Q: The target is the immunity protein Imm1 from Streptosporangiales: MTADKVLGDAIRAVQRDMEATGLPGRLGFAVPDWDDLGYLRVEYQGQYSGSGLRGEEKHEPVTALVLIADLAQEVIAEQEWRTWPTCPEHSLGLHPKRVDQAALWMCEGAGGHPVAAIGELA

The starting minibinder is: GRRARASRAVESLLEVLQLLRGYPAHRDLARILKILLYVFEDPELGLSPEERESLEAAYERLGAIERSDLPISRRARRALRRFRRDLLEALAA

Predicted structure:
Amino acid sequence: MTADKVLGDAIRAVQRDMEATGLPGRLGFAVPDWDDLGYLRVEYQGQYSGSGLRGEEKHEPVTALVLIADLAQEVIAEQEWRTWPTCPEHSLGLHPKRVDQAALWMCEGAGGHPVAAIGELA
Amino acid sequence: GRRARASRAVESLLEVLQLLRGYPAHRDLARILKILLYVFEDPELGLSPEERESLEAAYERLGAIERSDLPISRRARRALRRFRRDLLEALAA
């Protein structure tokens, strides 16, 4: 699977979760002019994730999902000043994690529990 | 408590973000903001070792910027000093 398809699938999954939860706007990829190292970043509303994409994670779908979700959360936090997405039970910010072969939104409340696969928020 | 210290750190970070917009250090602050917002929401959650390490590294980098010859305003330097103090207090929890 090509890096473009892996990354594209990942960002579309996070985009679906934004739409499902009512967060406006669109995610994209960009290399900002000011980034001397030239790392690709997640872009949202004209701002960029603080971390960039590196190495082999671009080629593995589950790793890419977790990473892209994490980068989207960075830029969303900066632009919206809130956690996103949140656990419907605990109202805590969710953490993108690999669990076995799946990329999940995990809540850390009550000892920890999965909420949904990334891309599958209701 | 820990929630209050994290909340102060988030509030002081706002001024730093506004005054450092357009500098390379601004992009490092988005990761810090994410960590602080998530810590602020749950008084029972501690920082993971990775989160603590990230915040400690950011504290040191921001200190280097505060002491540097970079052409940032005196107001930006004061805001940065204030945020670093609030961040250190949040890390002490």

A: None of these binders has been made or tested, so every structure and binding effect is a prediction.

Q: The first round swaps binder R27, which lies against target W34 and G50 and near the positive R41. What does R27P do?

A: It ranks about the same, so the start remains the template, the best design so far. Proline only grazes target G50. Relief from charge repulsion may be offset by lost packing.

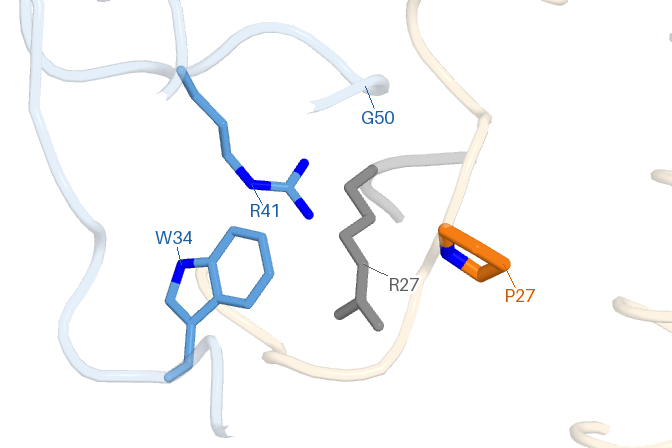
R27P beside target W34, R41 and G50, with the old side chain gray, the new one orange and target residues blue. In every panel, a dashed line is a polar contact in that particular model; the text goes by what most predictions agree on, which may be fewer bonds.

Q: Binder H26 hydrogen-bonds to target E78, while binder E41 bonds to target T83 and the G93 backbone. How does H26N with E41Y fare?

A: Predicted binding is weaker, and both swaps are dropped. The variant cannot be placed reliably on the target, so contacts offer no explanation, and neither swap can be singled out.

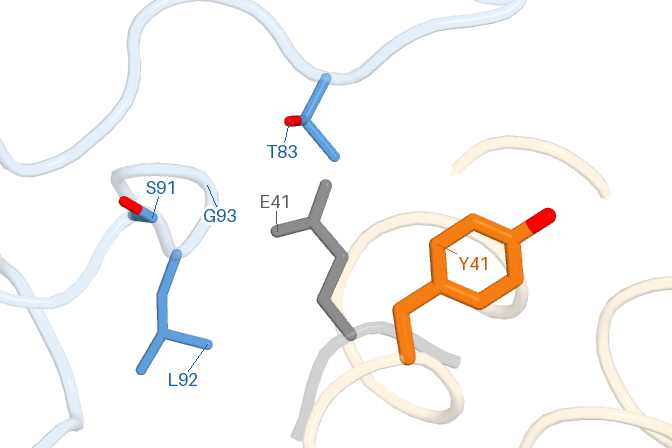
E41Y with target T83, L92 and G93.

Q: L45, in a binder loop, rests against target E108. What about L45R?

A: It ranks better and becomes the template. Arginine forms a salt bridge with target E108, plausibly suiting that acidic neighbor better than leucine does.

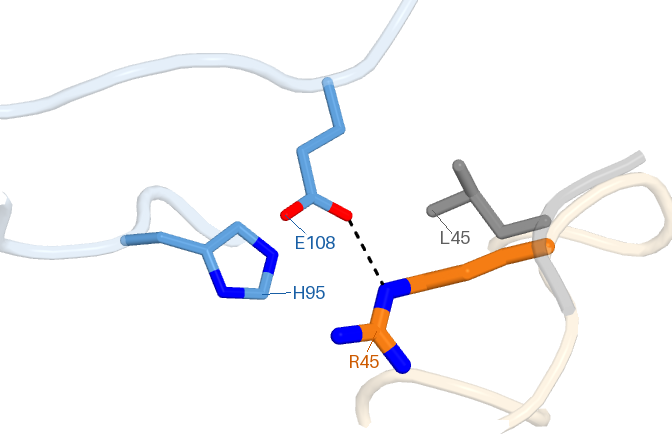
L45R with target H95 and E108.

Q: Binder L14 touches target W81, and binder R27 still sits by target G50 and R41. What happens with L14K plus R27Y?

A: Computed binding goes up, and both carry forward. Lysine keeps the contact with target W81, while tyrosine lies against target W34 and hydrogen-bonds to it. Trading a repelled charge for an aromatic contact may help, though the two swaps are not separated.

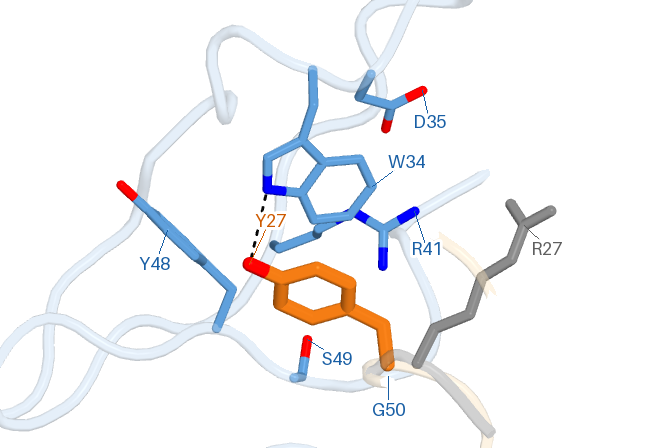
R27Y with target W34, R41, Y48 and G50.

Q: F40, in the binder's second helix, has no lasting target contact. How does F40R do?

A: The design is more likely to bind, by the model, so R40 stays. It only brushes target W81, while binder Y38 shifts a hydrogen bond from the backbone of target W84 to that of L94. These small changes don't clearly explain the gain.

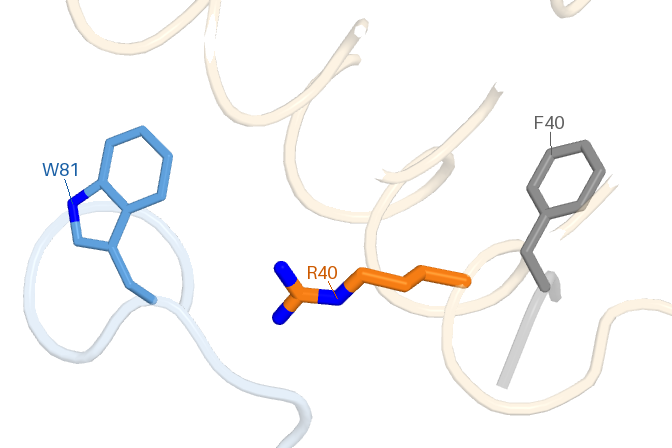
F40R with target W81.

Q: Binder E41 contacts target T83, L92 and G93, and binder R45 meets target H95 and E108. What comes of E41D with R45M?

A: The ranking hardly moves, and the template stands. The shorter aspartate keeps only the bond to target T83. Methionine touches target H95 without the E108 salt bridge, so that bridge seems dispensable here, although new ones from binder R31 to target D70 and E74 may compensate.

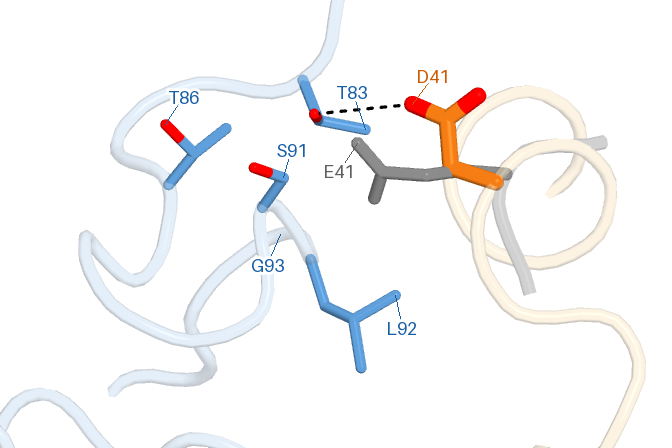
E41D with target T83, L92 and G93.

Q: Binder Y38 lies among target T83, G93, L94 and H95, hydrogen-bonding to Q73 and the L94 backbone. What does Y38P do?

A: Predicted binding is far weaker, so Y38 stays. Proline retains only the contact with target T83. It cannot reach as far as tyrosine or donate hydrogen bonds, and it may also distort the second helix.

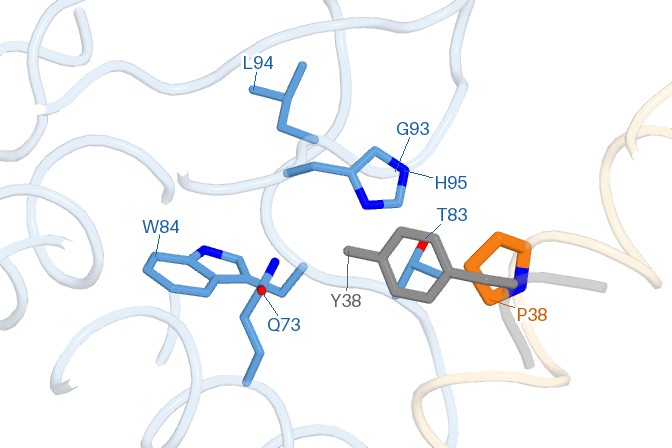
Y38P with target Q73, T83, G93, L94 and H95.

Q: K14, in the binder's first helix, leans on target W81. And K14I?

A: Computed binding is essentially unchanged, and the template keeps lysine. Isoleucine touches the same tryptophan, suggesting that a stretch of hydrocarbon serves here with or without a charge.

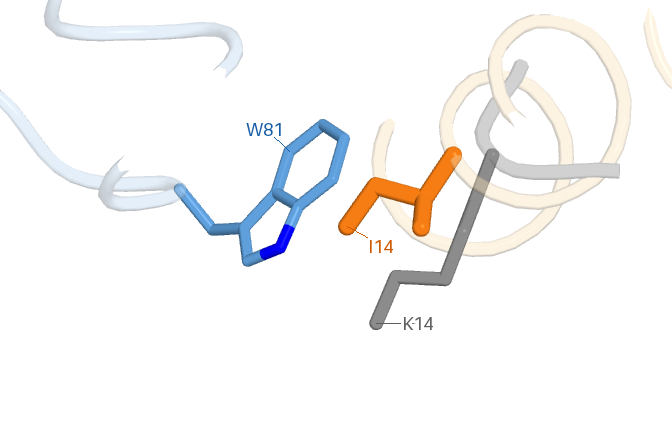
K14I with target W81.

Q: L33, in the binder's second helix, sits against target A77, E78 and W81. How does L33F compare?

A: It ranks better and joins the template. Phenylalanine has the same neighbors, and its broad ring probably covers them more fully. Binder R31 also gains a salt bridge to target E74.

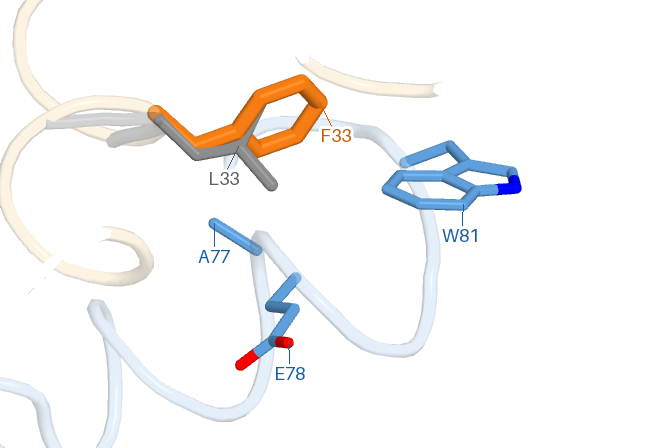
L33F with target A77, E78 and W81.

Q: R5, in the binder's first helix, makes no stable target contact. What about R5A?

A: Predicted binding stays level, and the swap is left out. Alanine doesn't engage the target either, which likely explains the indifference.

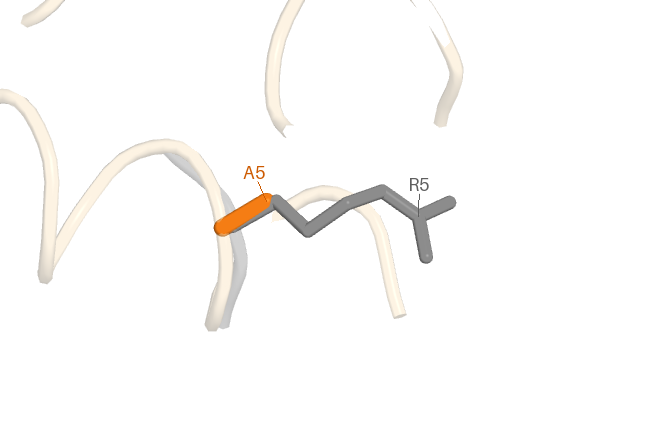
R5A, with no target residue near enough to draw.

Q: Binder A30 touches target E74 and E78, and binder F33 covers target A77, E78 and W81. What follows from A30P with F33Y?

A: The pair ranks alongside the template and is not adopted. Proline meets target G50 and E74, and tyrosine keeps phenylalanine's partners. Either ring seems to fit, though opposing effects of the two swaps could cancel.

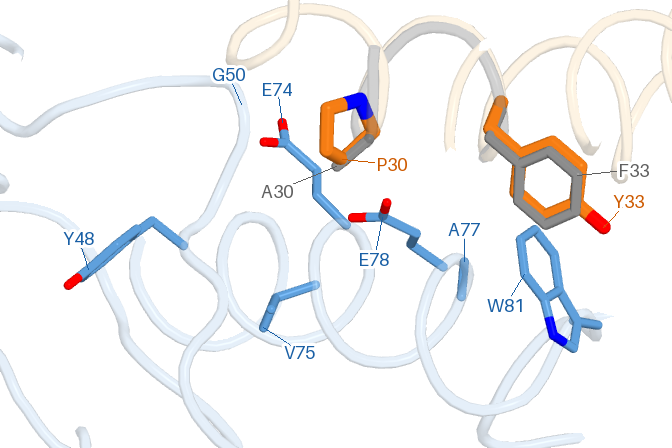
A30P and F33Y with target G50, E74, A77, E78 and W81.

Q: L88, in the binder's fourth helix, has no regular target partner. Does L88R matter?

A: Computed binding barely changes, so leucine remains. Arginine finds no partner either, presumably because the position lies outside the interface.

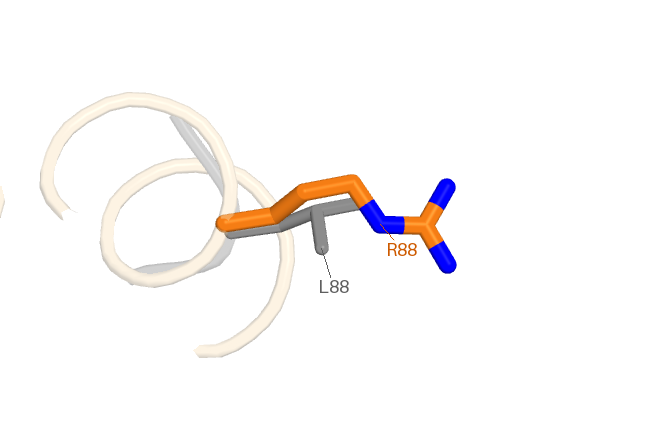
L88R, with no target residue close enough to show.

Q: Q18, in the binder's first helix, rests on target W81. How does Q18F turn out?

A: By the model, this variant is less likely to bind, and it is set aside. Phenylalanine holds no steady contact, and neighboring binder L17 also loses target W81. The bulkier ring may unsettle how this helix meets the tryptophan.

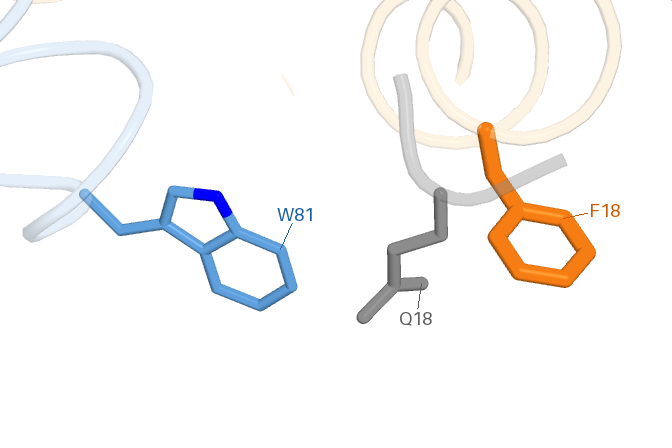
Q18F with target W81.

Q: Binder K34 forms a salt bridge with target D70, hydrogen-bonds to Q73 and lies along E74. What does K34N give?

A: It ranks far worse, so the template keeps lysine. Asparagine manages only a bond to the backbone of target Q73, and binder R31 loses its bridge to target E74. This acidic patch probably calls for lysine's reach and positive charge.

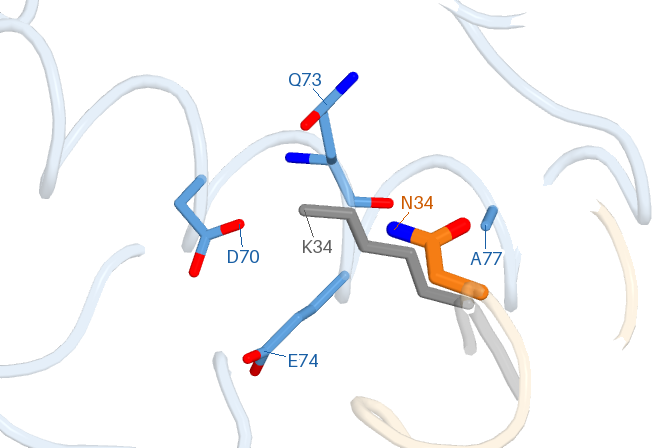
K34N with target D70, Q73 and E74.

Q: L62, in the binder's third helix, has no persistent target contact. What about L62A?

A: Predicted binding is stronger, and the swap is kept. Alanine also stays off the target, but binder Y27 gains contacts with target Q47, Y48 and G50, while binder A30 and R31 lose some packing. The helices may settle differently, but any effect appears indirect.

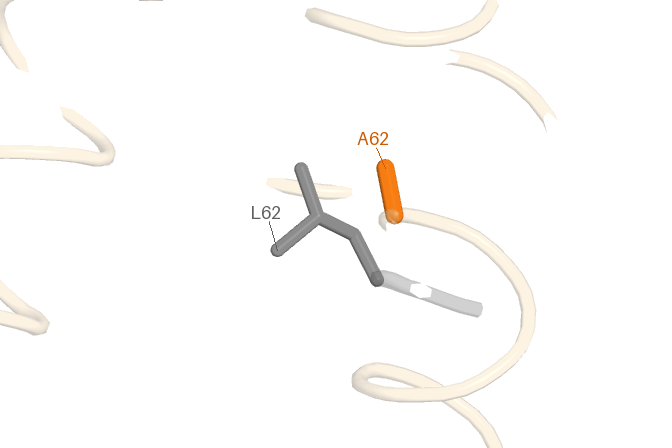
L62A, with no target residue within drawing range.

Q: Binder F33 now lies against target A77 and W81. How does F33D fare?

A: Computed binding goes down, and phenylalanine stays. Aspartate touches both residues and bonds to the backbone of target E78, but brings its negative charge near that glutamate. Binder R21 also loses its salt bridge to target E78. Repulsion and a smaller nonpolar surface are the likely costs.

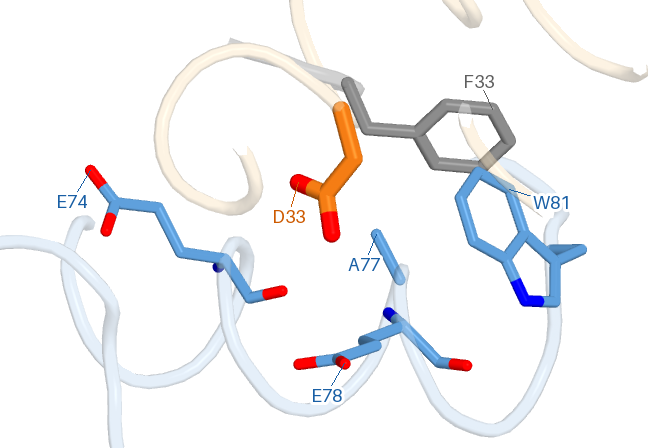
F33D with target A77, E78 and W81.

Q: Which design ranks best overall?

A: The one carrying L14K, R27Y, L33F, F40R, L45R and L62A, which ranks far better than the start and has a confidently predicted interface: GRRARASRAVESLKEVLQLLRGYPAHYDLARIFKILLYVREDPERGLSPEERESLEAAYERAGAIERSDLPISRRARRALRRFRRDLLEALAA

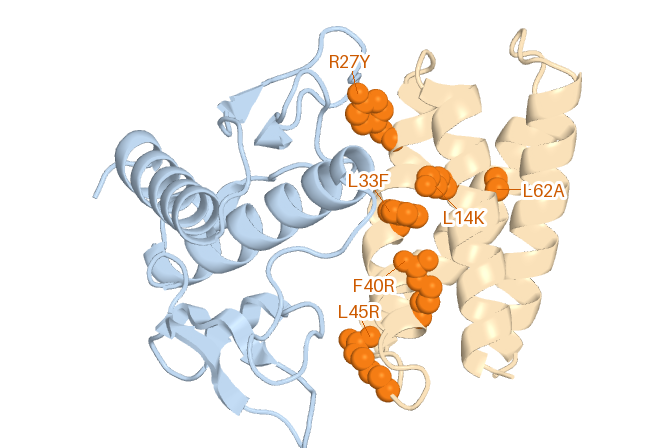
The final complex, with the target pale blue, the binder pale orange and side chains that differ from the start as orange spheres.

Q: So what does this target want from a binder?

A: The predictions favor an interface built on the binder's second helix. They most clearly support a long, positive side chain at 34, facing target D70, Q73 and E74, and a tyrosine at 38, reaching target Q73 and the L94 backbone. They also favor an aromatic ring at 33 against target W81, which binder K14, L17 and Q18 help surround.

Around that center, binder Y27 meets target W34 and Q47, and binder E41 bonds to target T83 and G93, though neither contribution is isolated. Arginine is preferred over leucine at binder position 45, beside target E108. Binder R40 and A62 are favored for less obvious reasons.

The modelled results argue against proline at 38, a short neutral residue at 34, an acid at 33, phenylalanine at 18, and the pairing of H26N with E41Y.